Side-chain changes in an antibody Fv modelled against a bacterial PELOTA domain

The starting design is an antibody Fv that sits on its target, a bacterial PELOTA RNA-binding domain-containing protein, using all three heavy-chain CDR loops and two light-chain loops. All structures and binding changes described here are computational predictions, not experimental observations.

Target: MDEHGVTDVNLIKPGIGEATRVLLRRKPELLILRDASEARVAHLVALAREKGVSVEIDVSLPYYATALIRSVRNA

Starting design: VH: QVQLQQSGPELVRPGVSVKISCKGSGHTFTNQNMHWVRQSHVKSLEWIGVIETGIELANYNQRFKGKATMTVDKSSSTAYLELARLTSEDSAIYYCSRLTHGIYIPESYWGQGTTLTVSS VL: DIMLTQSPLSLPVSLGDQASISCRSSQGVVDLYGVNTFEWYLQKPGQSPKLLIYKVSNRYSGVPDRFSGSGSGTDFILKISRVEAEDLGVYYCFQKLLVRITFGGGTKLEIK

Predicted complex (target, then binder):
């Protein structure tokens, strides 16, 4: 497991549930939200503020919330 | 139509702070990525940072941490950039801009720029 | 940090000439979704920068078809097939790989 680099699939954690797990257990580089005022993501906003995680709005993604472990691929 | 109207030019002495405003209109102000960019003769365009206008979470270019502070006032639909301990190296045109909104949605709205001159 | 290096820094032309501007990035600028985030901006004298080309080769609304962008990997080119007076100004390459925005140093397109 640890002998392999993180792939692009493992770097994108889509969905409120996955983003919640990531923010509780780790510090992702970025939290992407479609709508920061959406009640269903309020706990993610609170966690991002507490942990100092950057937030960006992206209305084009299919999920209300997505956590990115890193913004770029491993070399 | 989205419009970003910035405050007027500033001429200040070194060592003081300045606060530049950017008022948005023609669109809902919150739930947006508001960027700040400066342009000088020496360094050309430099990205300062981005703030989400509803929850006011900011991400700064490391080079501007301690120099720049981004805030918003939702009630007036206005974003602010405060610059501290000014030196002549901070003389530049400062822009607010909406540069990011989605990977498939091109967006580019810029304020008219605010010229800051720090006399040395 | 992704560095963008433009060439040339100054490009003198006659009206009607073809012009070609290059930009090289220090690494790839394709995001985790496979979208290339490379863009071109034009700043005309006395104006703020304006988006010209997004996603390498897509013209923004209102941009004439004499502008074309191309490239892949780390090498990108903007071409203007017949330069007009309204095309004069400074061209910037740009990448917005998520929250890590950088600009190229600029290429001034000017009359010889």
């Amino acid at each position: 497991m640890d002998e392999h680099g993180v792939t692009d699939v493992n770097l994108i954690k889509p969905g409120i549930g996955e983003a919640t797990r990531v923010l509780l257990r780790r510090k992702p580089e970025l939290l992407i939200l479609r709508d920061a005022s959406e009640a269903r993501v309020a706990h993610l906003v609170a966690l991002a503020r507490e942990k100092g995680v950057s937030v960006e709005i992206d209305v084009s993604l299919p999920y209300y919330a997505t956590a990115l472990i890193r913004s770029v691929r491993n070399a | 139509q989205v419009q970003l109207q910035q405050s007027g030019p500033e001429l200040v002495r070194p060592g003081v702070s300045v606060k530049i405003s950017c008022k948005g209109s023609g669109h809902t102000f919150t739930n947006q990525n508001m960027h700040w960019v400066r342009q000088s003769h020496v360094k050309s365009l430099e990205w300062i940072g981005v703030i989400e206008t509803g929850i006011e979470l900011a991400n700064y270019n490391q080079r501007f941490k301690g120099k720049a502070t981004m805030t918003v006032d939702k009630s007036s639909s206005t974003a602010y950039l405060e610059l501290a301990r000014l030196t002549s190296e901070d003389s530049a045109i400062y822009y607010c801009s909406r540069l990011t909104h989605g990977i498939y949605i091109p967006e580019s709205y810029w304020g008219q720029g605010t010229t800051l001159t720090v006399s040395s | 940090d992704i560095m963008l290096t433009q060439s040339p820094l100054s490009l003198p032309v006659s009206l009607g000439d073809q012009a070609s501007i290059s930009c090289r990035s220090s690494q790839g600028v394709v995001d985790l979704y496979g979208v290339n985030t490379f863009e071109w901006y034009l700043q005309k004298p006395g104006q703020s920068p304006k988006l010209l080309i997004y996603k390498v080769s897509n013209r923004y609304s209102g941009v004439p078809d004499r502008f074309s962008g191309s490239g892949s990997g780390t090498d990108f080119i903007l071409k203007i097939s017949r330069v007009e007076a309204e095309d004069l100004g400074v061209y910037y390459c740009f990448q917005k790989l998520l929250v890590r925005i950088t600009f190229g140093g600029g290429t001034k397109l000017e009359i010889k």

Antibody residues carry the prefix H: (heavy) or L: (light), and unprefixed residues belong to the target. Numbering is sequential along each chain, not by an antibody scheme. The heavy chain follows the target segment from Ser54 to Ser60 and reaches the Arg34–Ala36 loop and the helix bearing Val45 and Arg49. The light chain covers hydrophobic residues including Ile12, Leu30 and Leu68. Each mutant is made from, and compared with, the baseline, meaning the best design so far.

Mutant 1. The change is H:tyrosine 104 to aspartate, in CDR-H3, where the tyrosine rests against Ser60. It is predicted to weaken binding greatly, and the baseline stays. No reliable placement emerges for the mutant. Aspartate probably cannot replace the ring's broad surface, and its charge would be costly to bury.

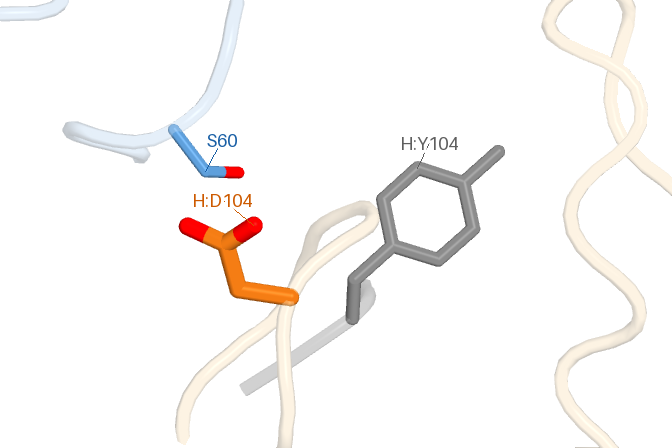
H:tyrosine 104 to aspartate beside Ser60, with the old side chain gray, the new one orange and the target blue. The close-ups each come from a single predicted structure, whose polar contacts are dashed; a bond that most other predictions lack is treated as absent in the text.

Mutant 2. H:leucine 57 to phenylalanine is paired with H:tyrosine 104 to leucine. The CDR-H2 leucine lies against Arg49 and Val55, and the tyrosine against Ser60. The pair scores far below the baseline and is dropped. The docking becomes uncertain, and the two changes cannot be separated. The result would fit a need for a ring at H:104 that hydrophobicity alone does not meet.

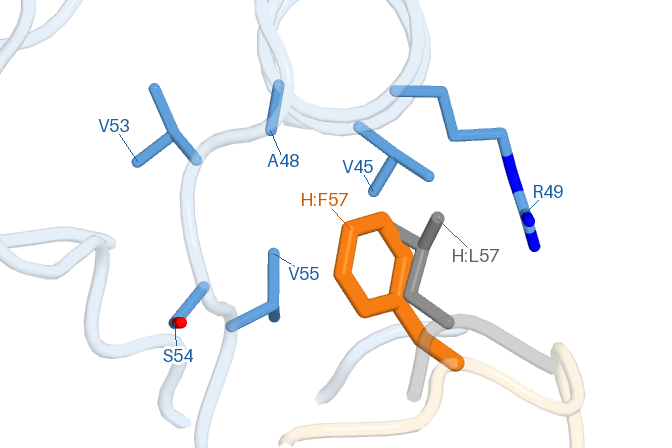
H:leucine 57 to phenylalanine, with Val45, Ala48, Arg49 and Val53 to Val55.

Mutant 3. H:glycine 102 to asparagine adds a side chain where CDR-H3 just grazes Ile57, Asp58 and Ser60. The mutant is predicted to bind much worse and is set aside. Its position on the target is unresolved. Glycine may permit a close approach, or a backbone turn, that asparagine hinders.

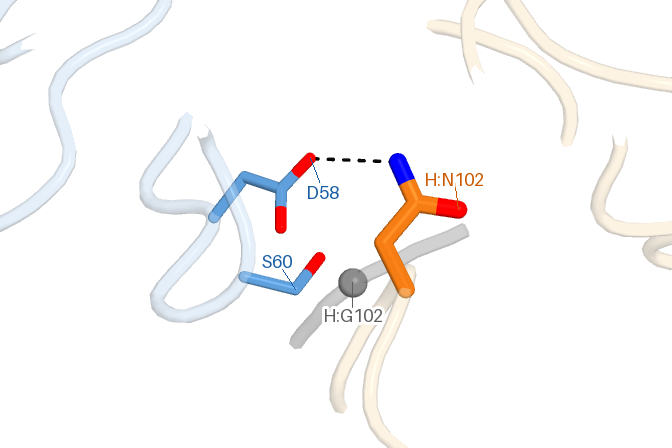
H:glycine 102 to asparagine, near Asp58 and Ser60.

Mutant 4. H:asparagine 33 to tryptophan alters a CDR-H1 residue that touches Ile57 and hydrogen-bonds to its backbone. This is predicted to destabilize the complex severely, so the asparagine stays. No dependable arrangement is found. A small amide suits an exposed strand backbone, whereas the bulky indole likely loses that bond and crowds the strand.

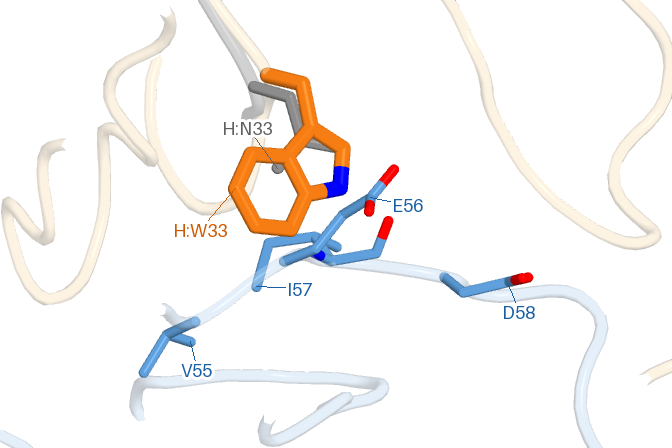
H:asparagine 33 to tryptophan, overlaid on the baseline pose, with Val55 to Asp58.

Mutant 5. The change is H:asparagine 31 to valine, also in CDR-H1. The asparagine hydrogen-bonds to the backbone of Arg34 and Ala36 and contacts Asp35 and Ile57. Valine is predicted to weaken binding sharply and is not kept. The model cannot settle on a binding mode, plausibly because a nonpolar side chain leaves those backbone groups without a partner.

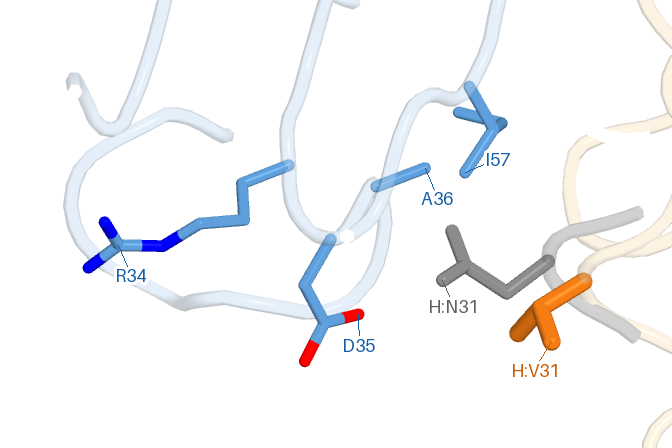
H:asparagine 31 to valine, with Arg34, Asp35, Ala36 and Ile57.

Mutant 6. H:asparagine 31 to glutamine lengthens the same loop-binding side chain by one carbon while keeping its amide. It scores well below the baseline, which stands. The docking is again in doubt. Together with valine, this suggests that the site needs both the amide and the short reach of asparagine.

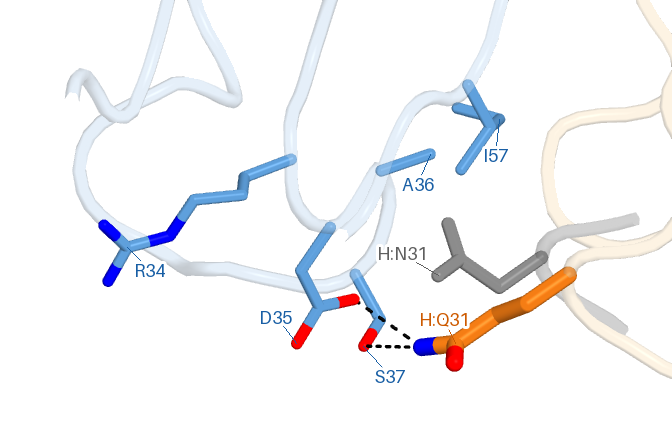
H:asparagine 31 to glutamine, with Arg34 to Ser37 and Ile57.

Mutant 7. H:isoleucine 105 to serine replaces a CDR-H3 residue that only brushes Val59. The mutant is predicted to bind worse and is discarded. It has no trustworthy pose, and so faint a contact hardly explains the loss. The isoleucine may help support the loop itself.

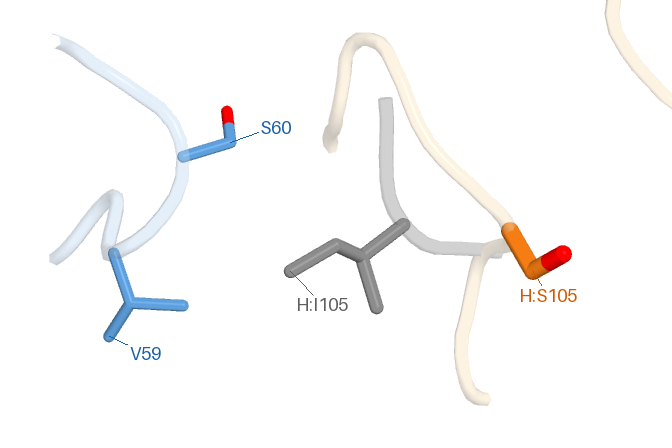
H:isoleucine 105 to serine, overlaid on the baseline pose, with Val59 and Ser60.

Mutant 8. H:leucine 57 to phenylalanine is combined with H:tyrosine 104 to aspartate, altering the contacts with Arg49 and Val55 and with Ser60, respectively. The combination is predicted to destabilize the complex greatly and is not adopted. Its placement is unreliable. The aspartate alone caused a large predicted loss in mutant 1, so little can be concluded about the phenylalanine.

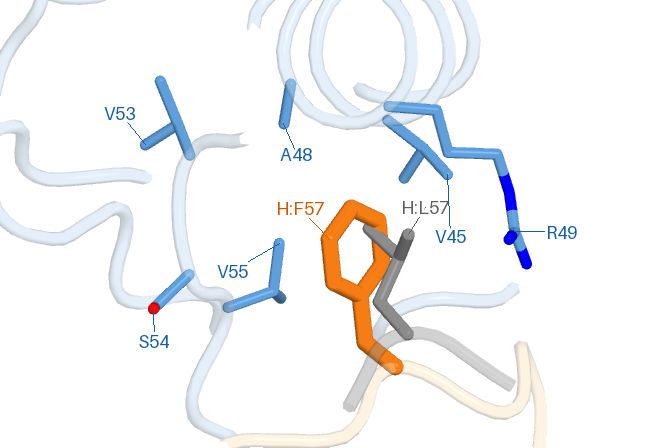
H:leucine 57 to phenylalanine, shown with Val45, Ala48, Arg49 and Val53 to Val55.

Mutant 9. H:histidine 101 to arginine accompanies L:arginine 100 to proline. The CDR-H3 histidine lies against Val59 and shares a backbone hydrogen bond with it, while the CDR-L3 arginine forms a salt bridge with Glu29. The mutant scores far below the baseline, and both changes are dropped. No clear docking results. Proline removes the charge pairing and restricts its loop, and the long arginine may fit poorly beside Val59, so either could be responsible.

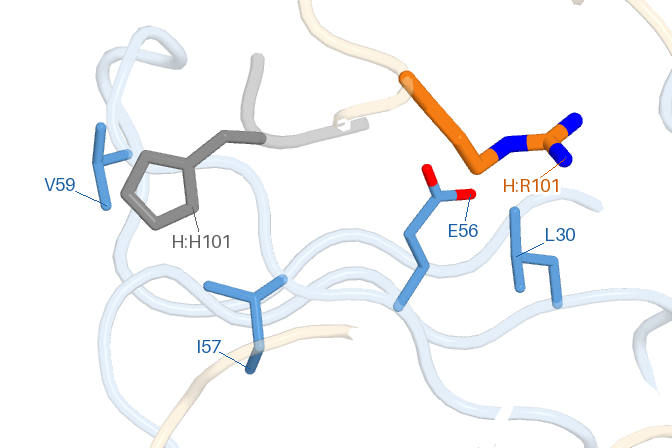
H:histidine 101 to arginine, overlaid on the baseline pose, with Leu30, Glu56, Ile57 and Val59.

Mutant 10. H:asparagine 59 to valine changes a CDR-H2 residue that sits against Ser54. It is predicted to bind far worse, leaving the baseline in place. The model gives no firm orientation. A branched, nonpolar side chain is probably a poorer neighbor than an amide for the serine hydroxyl.

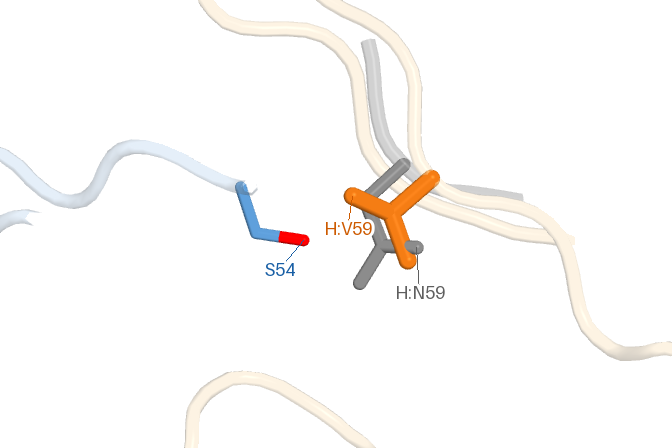
H:asparagine 59 to valine, beside Ser54.

Mutant 11. The change is H:isoleucine 103 to phenylalanine, at a CDR-H3 position whose backbone hydrogen-bonds to Asp58 and Ser60. It is predicted to weaken binding and is not retained. The new contacts cannot be assigned with confidence. A wide, rigid ring may be hard to accommodate without displacing that backbone.

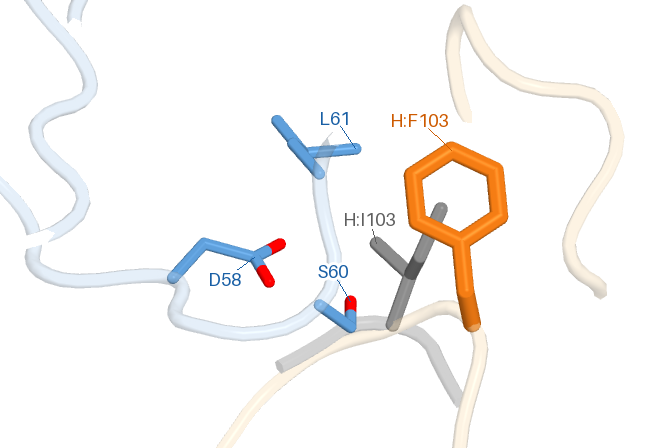
H:isoleucine 103 to phenylalanine, overlaid on the baseline pose, with Asp58, Ser60 and Leu61.

Mutant 12. L:leucine 97 to tyrosine changes a CDR-L3 residue that contacts Val72. The mutant is predicted to bind better and becomes the baseline. The tyrosine lies against Ser71 instead. L:Lys96 gains a salt bridge with Glu56 and L:Leu98 meets Glu29, while L:Leu32 loses touch with Leu68. A ring with a hydroxyl likely suits this partly polar patch, and some of the gain may come from the loop resettling.

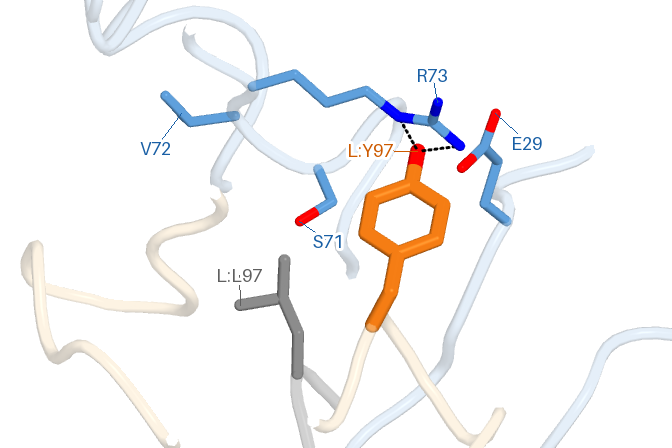
L:leucine 97 to tyrosine, with Glu29, Ser71, Val72 and Arg73.

Mutant 13. H:isoleucine 55 to tyrosine is made together with L:glycine 28 to serine. The CDR-H2 isoleucine nestles among Ala36, Val45 and Val55, with its backbone hydrogen-bonded to Arg49. The CDR-L1 glycine skims Arg73, Asn74 and Ala75. The pair is predicted to destabilize the complex greatly, and the baseline remains mutant 12. No convincing pose is obtained. Tyrosine may overfill the small hydrophobic pocket, although an effect of the serine cannot be excluded.

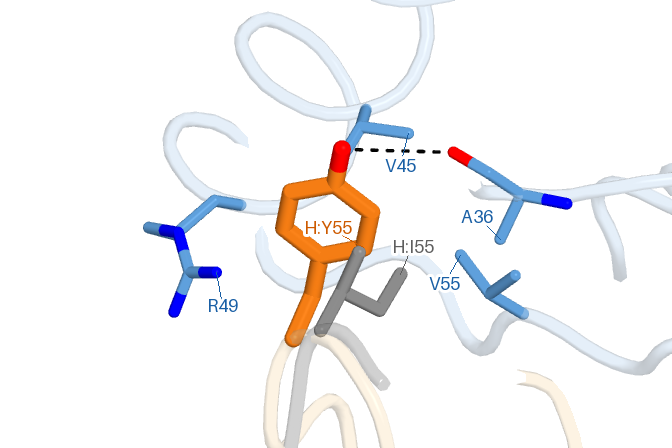
H:isoleucine 55 to tyrosine, with Ala36, Val45, Arg49 and Val55.

Mutant 14. The change is H:isoleucine 103 to methionine. In the current baseline, the isoleucine touches Leu61 and bonds through its backbone to Asp58 and Ser60. Methionine is predicted to strengthen binding and is carried forward with L:Tyr97. Of those contacts, it keeps only the Ser60 bond. L:Tyr33 leaves Leu61, settles against Asp58 and hydrogen-bonds to Asp58 and Ser60. Contacts of H:Ile105 with Ser60 and L:Leu32 with Ile12 are lost. Unlike phenylalanine, slim and flexible methionine may give neighboring residues room to form polar bonds.

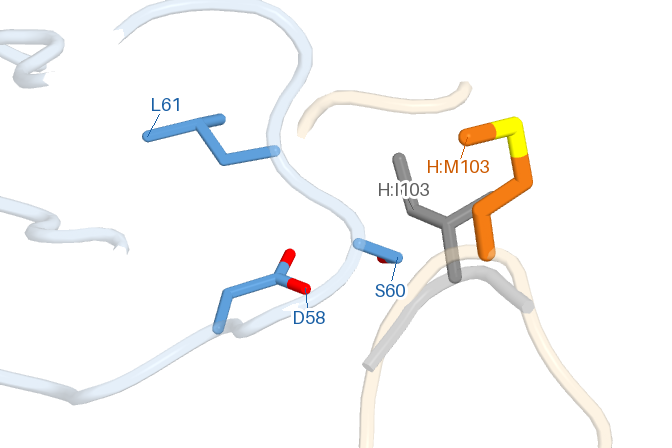
H:isoleucine 103 to methionine, with Asp58, Ser60 and Leu61.

Mutant 15. H:leucine 57 to phenylalanine is paired with H:proline 106 to threonine. The leucine now touches only Val55, and the CDR-H3 proline has no persistent target contact. The mutant scores above the baseline and replaces it. The phenylalanine spreads across Ala48, Arg49, Val53, Ser54 and Val55, while the threonine also lacks a lasting contact. H:Glu52 reaches Ala36, and H:Met103 touches Pro62 and recovers the backbone bond to Asp58. L:Tyr33 loses its packing against Asp58 and its bond to Ser60. The ring plausibly fills the space between helix and strand, but threonine may also relax CDR-H3, so neither earns sole credit. In hindsight, mutants 2 and 8 probably suffered from losing H:Tyr104.

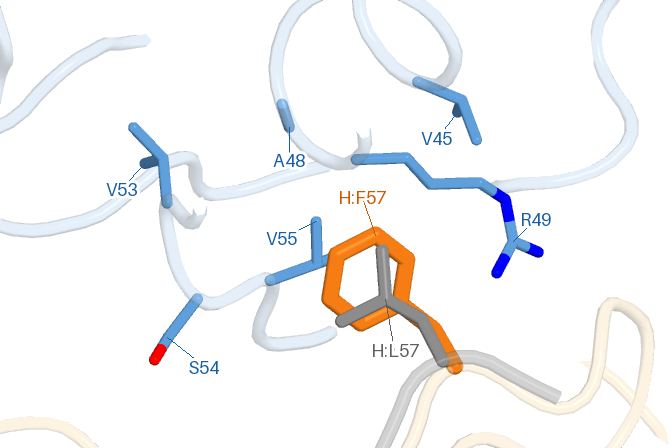
H:leucine 57 to phenylalanine, drawn with Val45, Ala48, Arg49 and Val53 to Val55.

The best design overall is mutant 15, which carries H:Phe57, H:Met103, H:Thr106 and L:Tyr97. It is predicted to bind far better than the starting design, and its interface is modelled with confidence.

Final design: VH: QVQLQQSGPELVRPGVSVKISCKGSGHTFTNQNMHWVRQSHVKSLEWIGVIETGIEFANYNQRFKGKATMTVDKSSSTAYLELARLTSEDSAIYYCSRLTHGMYITESYWGQGTTLTVSS VL: DIMLTQSPLSLPVSLGDQASISCRSSQGVVDLYGVNTFEWYLQKPGQSPKLLIYKVSNRYSGVPDRFSGSGSGTDFILKISRVEAEDLGVYYCFQKYLVRITFGGGTKLEIK

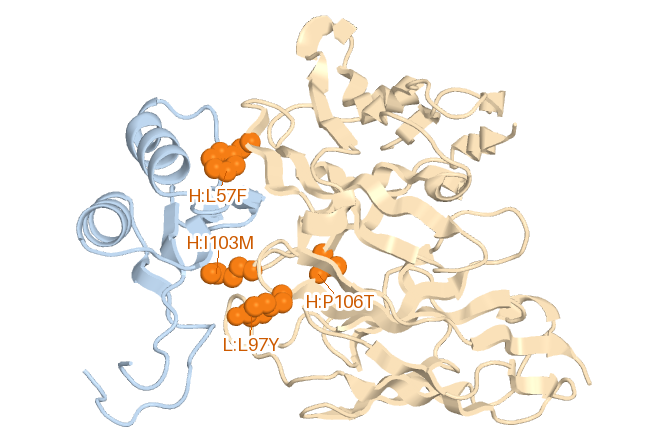
The final complex, with the target pale blue, the antibody pale orange and the side chains that differ from the start as orange spheres.

For this target, the predictions favor small polar side chains facing exposed backbone: asparagine at H:31 for Arg34 and Ala36, and at H:33 for Ile57. Asparagine is also preferred at H:59, which hydrogen-bonds to Ser54 in the final model. Between helix and strand, they favor hydrophobic packing, with compact isoleucine at H:55 and phenylalanine at H:57, although changes at both positions were tested only in pairs. Along Asp58 to Tyr63, they favor glycine at H:102, flexible methionine at H:103, tyrosine at H:104 and isoleucine at H:105.

On the light chain, tyrosine is favored at L:97, where it hydrogen-bonds to Arg70 in the final model. L:Lys96 pairs with Glu56, L:Tyr33 bonds to Asp58, and L:Leu32 covers Leu30, Ile32 and Leu68, though these three were never varied.

The predictions argue against bulky rings at H:33 and H:103, against lengthening the amide at H:31, against valine at H:31 or H:59, and against giving up H:Gly102, the bulk of H:Ile105 or the ring of H:Tyr104.